Biochemist: The target is aminopyrimidine aminohydrolase from Halalkalibacterium halodurans: MSFAASLYEKAQPIWEAGYNHPFVQGIGDGSLEKSKFQFFMKQDYLYLIDYARLFALGTLKGNDLQTMSTFSKLLHATLNVEMDLHRAYAKRLGISAEELEAIEPAATTLAYTSYMLNVAQRGSLLDLIAAVLPCTWSYYEIGVKLKGIPGASDHPFYGEWIKLYASDEFKELADWLIQMLDEEAKGLSSKEKAKLETIFLTTSRLENEFWDMAYNERMWNYNG

The starting binder is a nanobody: EVQLVESGGGLVQPGGSLRLSCAASGFIDIYSRLGWFRQAPGQEREFVAAIRVFSGKTDYSDSAEGRFTISRDNAKNTVYLQMNSLKPEDTGVYFCARRLLWFLLPDNDVWGQGTQVTVSS

Computed backbone of the complex, before any changes:
């Protein structure tokens, strides 16, 4: 069993809870209130900015020129393709460019992005991969499962989200990260692997907190 | 801006071979798929083969599988289609195309002008 496969198995209770969260189920069956998806899209915009920074750090920390080149290309695509697509999708949902520019991070968004950036900045390439892999891999898993629901891919707002994350190209990103994790984890001590496991499970839990934040449209619990 | 220029078409006898080239200028995003399509007179364009920029994974139509090979030279930013065991039904204009894959429904957004392939006795 590969190291990534072991992380996958250990994360299953967390990822299954995410798939079963009312936010995710509501995307699949079309019942999710539009306001909750709008809230999600606003917070995800901020998430994507810091996600791009993770690819910049991957370029810096890459172990060879090919790895550095791939992270650089992913950084470029995130900033210039994915962000444009996100803005276009937000506009279809009634979110203006001015609203996107004015978004304040919710407590959960800040915790999630700050955790990933801190791990990536302080740590190795593997720490970065362990931090970012759960959102990439679990989104693919969710996309595929939701695509299997009759009519889900045809929904006027949520179908595009489902098709994006069920795509082969998104799978290829996840697979690339998995392959690097497994290759670079060869020869690591049990202590080093336990650290990577903690990172992987922590971002998996933060993903579930992100679903819950969006479902409850929660900025801060104590806005005093 | 991305531009695609095909070459390598021509007249060939059944059972023959041709190698098509597609030179890309400009930046090709990692999420791109580059591919070949063909169109016989009076017919719709049909998919022939594609290669994914990120993984290098290839996809083929049923009619191309086993006879055609798509490949890419990243250094030259060029895509090739090696066509073997050509049949008269392979006759048509062959187009190189690019698609960005974050839209599962979008059509190819960049097309070349095409190169004629004629398979005839």

How does it sit?

Structural biologist: All structures and binding outcomes here are computed, not measured. Numbering runs sequentially along each chain, without an antibody scheme.

The nanobody lies across target helices. In CDR1, F27, I30 and Y31 cover the target's K73, L74, H76 and A77. CDR2 sets F54 against a largely hydrophobic patch, while CDR3 rests L100 and W102 around target V81 and L85. Binder R33 and R52 pair with an acidic stretch: D168, E169 and E172.

Biochemist: Binder Y31 lies against target L74 and A77. What does Y31R do?

Structural biologist: Computed binding holds steady, so the starting design remains the parent sequence, the best so far. Arginine forms a salt bridge with target E82, perhaps just repaying the lost ring packing.

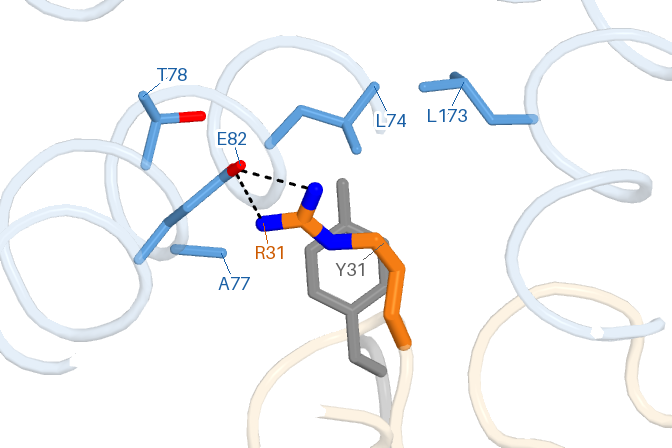
Y31R, with the old side chain gray, the new one orange, and target L74, A77, T78, E82 and L173 blue. In every panel, a dashed line is a polar contact in that particular model; the text counts only contacts that most of the models share.

Biochemist: And L101A, shortening a leucine that touches target E169?

Structural biologist: Computed binding is about the same, and the candidate is set aside. Alanine still reaches E169, suggesting that leucine's extra carbons add little.

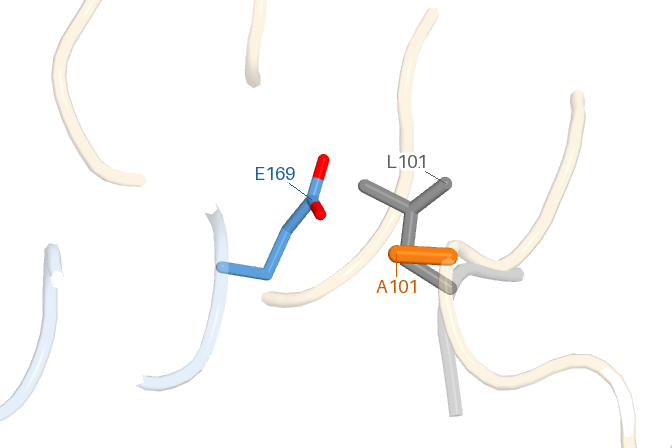
L101A beside target E169.

Biochemist: What about F54L/L101Y/F103V? F54 contacts target T70, L74, E172, L173 and W176, L101 meets E169, and F103 grazes L85 and E160.

Structural biologist: Computed binding goes down. L54 loses target T70, Y101 moves to D168, and V103 meets K163, S167 and E169. The salt bridges from binder R33 to E169 and R52 to D168 disappear. Those losses may matter, but no single substitution can be blamed.

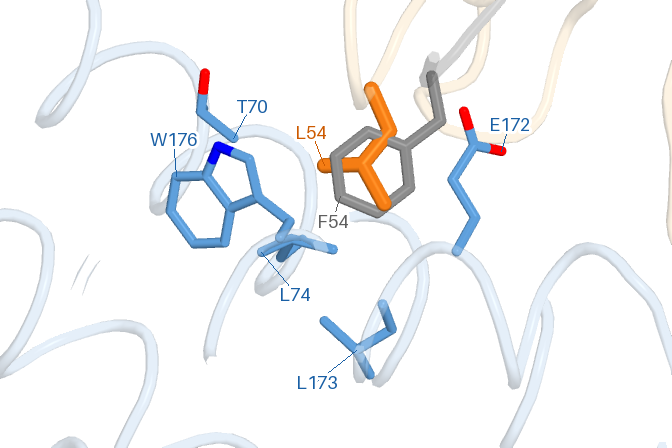
F54L among target T70, L74, E172, L173 and W176.

Biochemist: How does D29S/L100H/L101A fare? D29 skims target H76 and V81, L100 rests on V81, and L101 on E169.

Structural biologist: Computed binding goes up slightly, and this becomes the parent sequence. H100 keeps the V81 contact, while S29 and A101 only brush the target. The contacts offer no clear explanation.

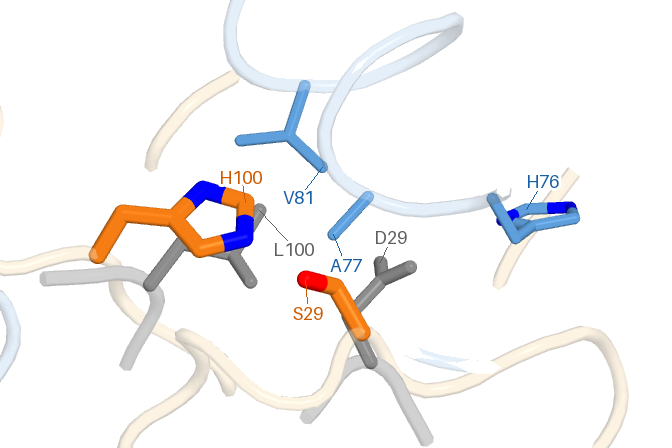
D29S/L100H near target H76, A77 and V81.

Biochemist: W102 now lies against target V81, L85 and L164 and hydrogen-bonds to S167. What happens with W102G?

Structural biologist: Computed binding goes down. Glycine makes little contact, the pose shifts, and binder I30 and Y31 lose packing. Nothing here seems to compensate fully for the missing indole ring.

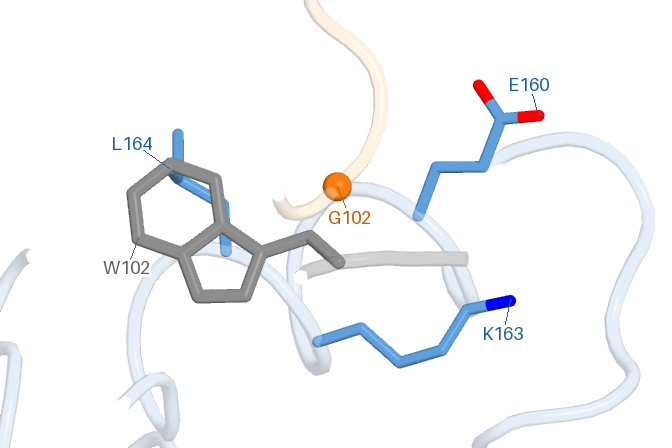
W102G near target E160, K163 and L164, with the old binder overlaid on the new pose.

Biochemist: Take Y31L/R33T/L104G/L105S. Y31 touches target A77, R33 pairs with E169, L104 covers L85, Y89, R92 and E160, and L105 meets D84 and L85.

Structural biologist: There is little change in computed binding, so the parent sequence stays. Positions 104 and 105 let go, but in a shifted pose binder L31, T33 and R99 all engage target E169, possibly offsetting the loss.

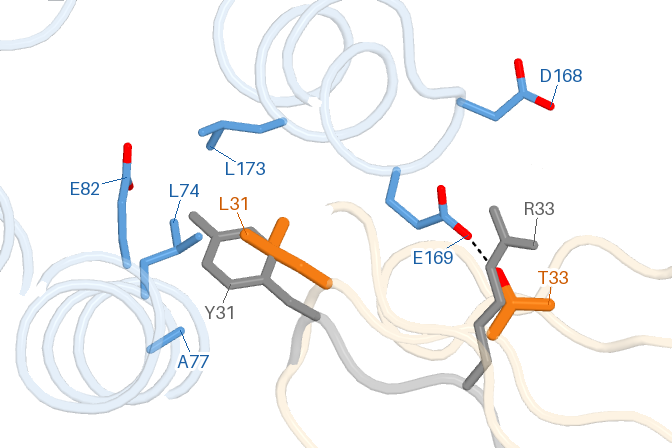
Y31L/R33T with target L74, A77, E82, D168, E169 and L173.

Biochemist: D107 has no stable target contact. What about D107E?

Structural biologist: Computed binding stays level, and the substitution is not kept. Glutamate finds no lasting partner either.

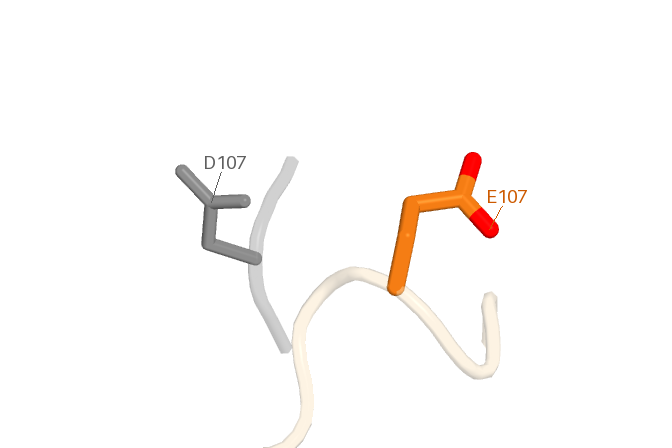
D107E, with the old binder overlaid on the new pose and no target residue close enough to draw.

Biochemist: And F54G, where the ring lies on target T70, E172, L173 and W176?

Structural biologist: Computed binding goes down sharply, and the nanobody can no longer be placed reliably. The ring is probably a hydrophobic anchor, though glycine may also loosen the loop.

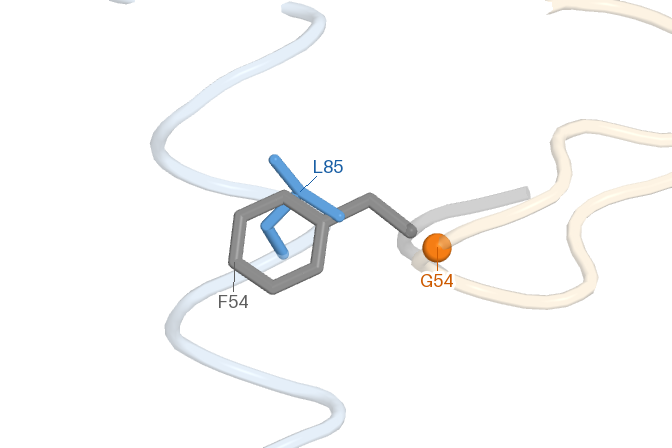
F54G with target L85, the old binder overlaid on the new pose.

Biochemist: What of I30R/Y31H/S55K/L104S? I30 touches target K73 and L74, Y31 touches A77, S55 hydrogen-bonds to E172, and L104 covers the Y89 area.

Structural biologist: This candidate sends computed binding far down, with no dependable pose. Arginine near target K73 could be repelled, and hydrophobic surface is removed, but the causes cannot be separated.

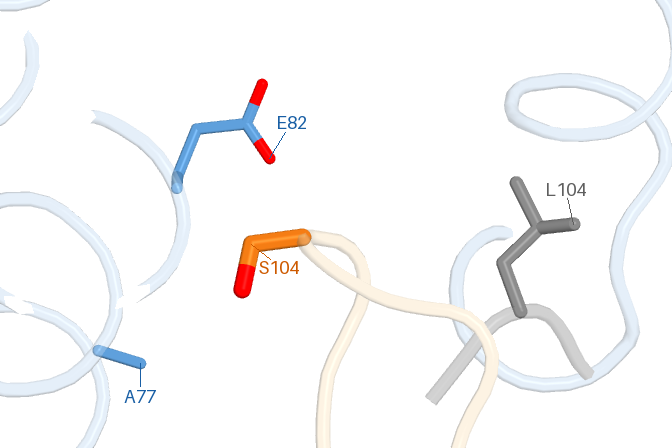
L104S with target A77 and E82, the old binder overlaid on the new pose.

Biochemist: Consider Y31R/W102G/P106D/D107E. Y31 meets target A77, W102 meets V81, L85, L164 and S167, and neither P106 nor D107 has a steady partner.

Structural biologist: Computed binding goes up slightly, making this the parent sequence. The pose shifts. R31 lies along target L74 and L173, pairs with E82 and hydrogen-bonds to the E169 backbone. G102 hardly touches, but binder F103 gains target M41 and L85, while D106 and E107 form salt bridges with K163 and R92.

Alone, Y31R and D107E were neutral and W102G was unfavorable, so their effects probably depend on context. P106D's own share is unknown.

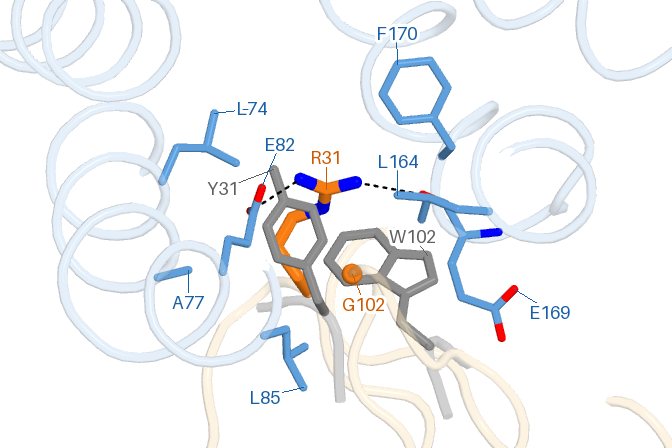
Y31R/W102G among target L74, A77, E82, L85, L164, E169 and F170.

Biochemist: How about S55T/R99E/H100G/L104G? S55 hydrogen-bonds to target E172, R99 grazes E169, H100 touches V81, and L104 meets A88, Y89 and E160.

Structural biologist: Computed binding goes down steeply, leaving the pose uncertain. Glutamate near target E169 may be repelled, and the glycines may make CDR3 too flexible, though neither effect is isolated.

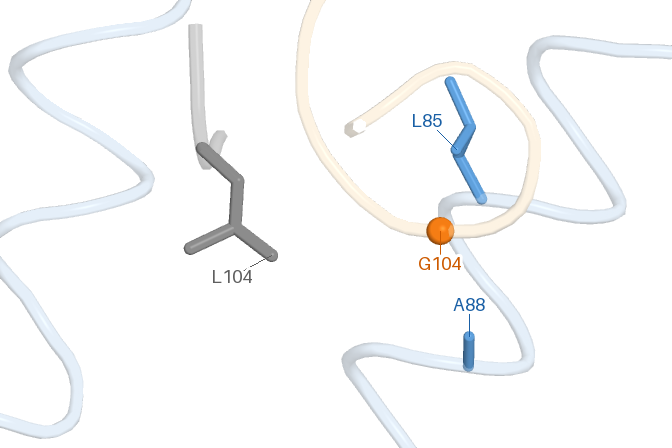
L104G with target L85 and A88, the old binder overlaid on the new pose.

Biochemist: D109 makes no lasting target contact. What does D109I do?

Structural biologist: Computed binding goes up, and the substitution joins the parent sequence. Isoleucine makes no lasting contact either. Elsewhere, binder R99 replaces R33 in the salt bridge to target E169, R31 gains A77, and S55 adds a backbone hydrogen bond to E172. The effect looks indirect, perhaps through loop shape or less negative charge near an acidic surface.

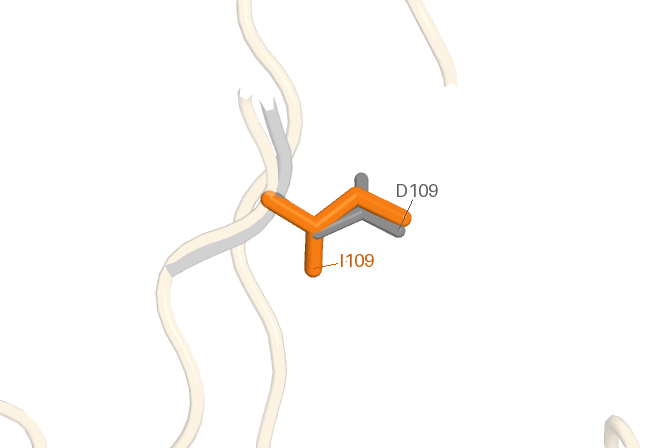
D109I, with no target residue close enough to draw.

Biochemist: And the reversal R31Y? The arginine engages target L74, A77, E82, E169 and L173.

Structural biologist: Computed binding goes down a long way. Tyrosine rests on target E169, F170 and L173, the E82 bridge is gone, and the pose shifts, costing binder I30 and R52 packing. A rigid ring apparently suits this arrangement less than the starting one.

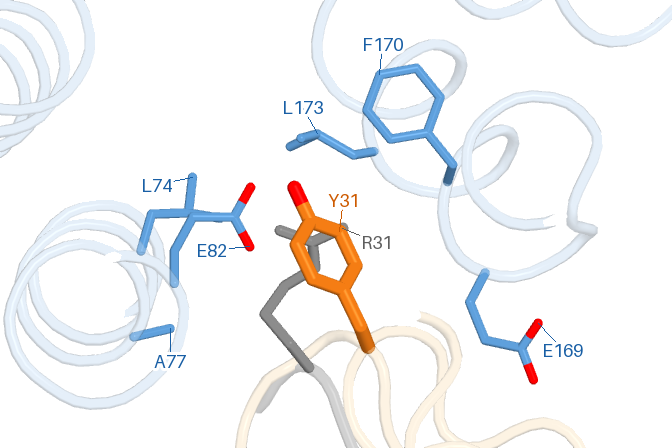
R31Y among target L74, A77, E82, E169, F170 and L173.

Biochemist: What about L104G alone, where leucine covers target A88, Y89 and E160?

Structural biologist: Computed binding barely moves, and the parent sequence stands. Glycine makes a backbone hydrogen bond to E160, and the leucine packing appears dispensable.

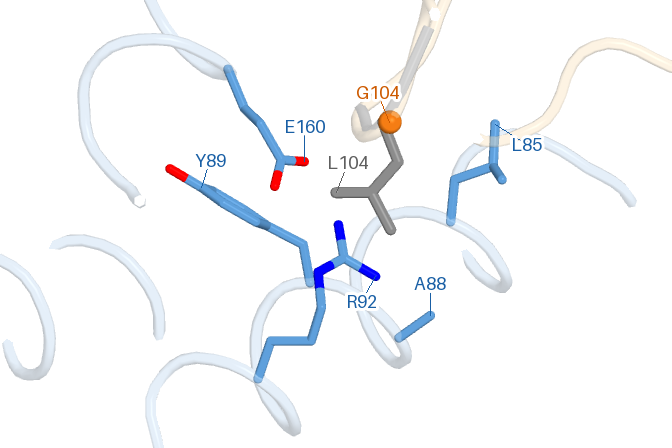
L104G near target L85, A88, Y89, R92 and E160.

Biochemist: I30 sits against target K73 and L74. Does I30V matter?

Structural biologist: Computed binding is essentially unchanged, so I30 stays. Valine keeps both contacts, suggesting that a smaller branched side chain suffices.

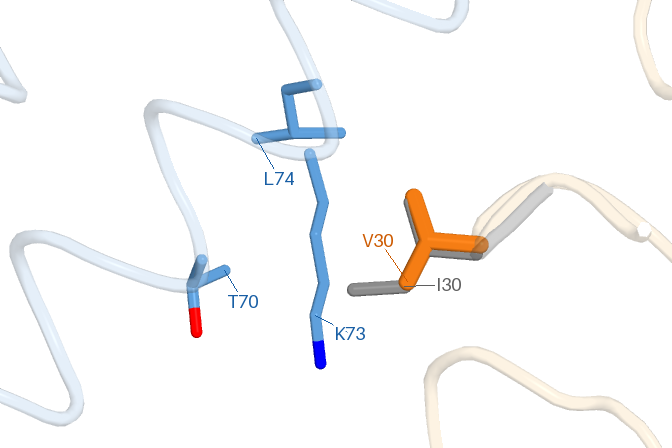
I30V beside target T70, K73 and L74.

Biochemist: E107 pairs with target R92 but lies near the like-charged E160. What does E107Y bring?

Structural biologist: It takes computed binding down. Tyrosine touches both residues but cannot form the salt bridge, and binder R52 loses its bridge to target E172. The charge pairing was probably worth more than relief from repulsion.

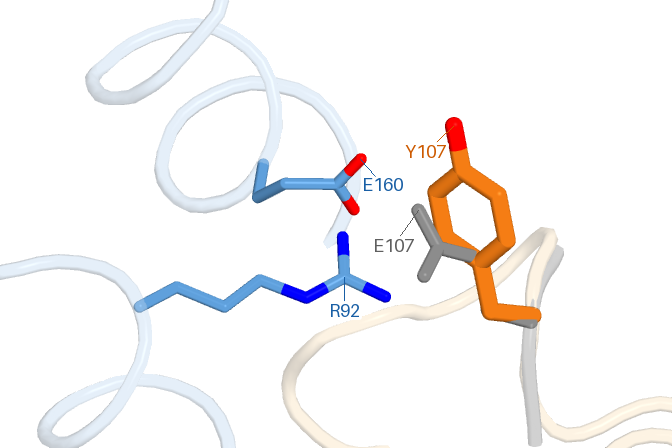
E107Y beside target R92 and E160.

Biochemist: And R31M/F103L/L104G? R31 bridges to target E82 beside L74 and L173, F103 contacts M41, H86, Y89, W161, L164 and Y165, and L104 covers A88, Y89 and E160.

Structural biologist: Computed binding is much the same, and the candidate is not adopted. M31 lies against target L74, E169, F170 and L173, L103 keeps much of the ring's packing, and G104 bonds to E160 through its backbone. Flexible hydrophobic packing at position 31 may stand in for the salt bridge.

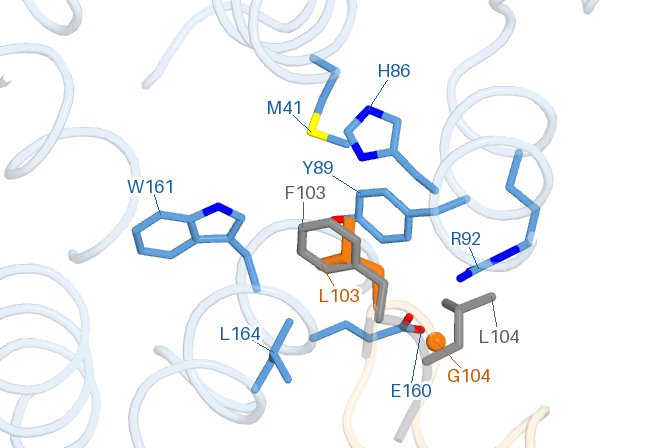
F103L/L104G among target M41, H86, Y89, R92, E160, W161 and L164.

Biochemist: Which design is best overall?

Structural biologist: The one carrying D29S/Y31R/L100H/L101A/W102G/P106D/D107E/D109I. Its computed binding is far above the start, with a confidently predicted interface. Its sequence is: EVQLVESGGGLVQPGGSLRLSCAASGFISIRSRLGWFRQAPGQEREFVAAIRVFSGKTDYSDSAEGRFTISRDNAKNTVYLQMNSLKPEDTGVYFCARRHAGFLLDENIVWGQGTQVTVSS

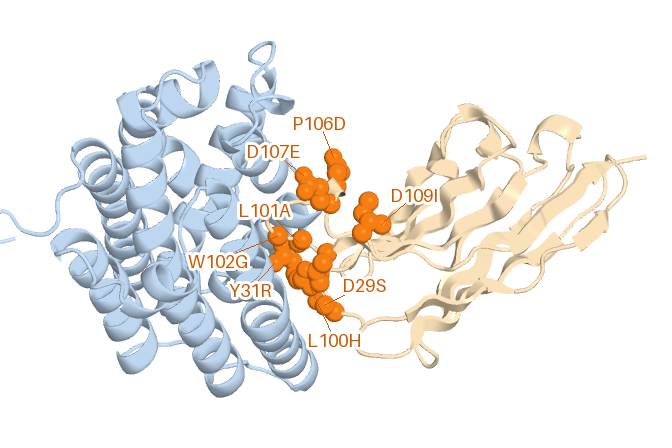
The final complex, with the target pale blue, the binder pale orange and side chains that differ from the start as orange spheres.

Biochemist: What does this target want from a binder?

Structural biologist: The predictions favor hydrophobic anchors bordered by complementary charges. Binder position 54 favors phenylalanine against target L74, L173 and W176. Position 103 suits a bulky hydrophobic residue near M41, Y89 and W161, and position 30 a branched one. In the final pose, position 31 favors a long, flexible side chain, arginine or possibly methionine.

Around these, binder R52, S55 and R99 meet the target's acidic D168, E169 and E172, while binder D106 and E107 pair with K163 and R92. Isoleucine is favored over aspartate at 109, and the side chain at 104 seems optional.

The predictions argue against stripping F54, placing tyrosine at 31 or 107 in the final pose, or removing W102 without accompanying changes. More tentatively, they disfavor adding positive charge beside target K73 or negative charge beside E169.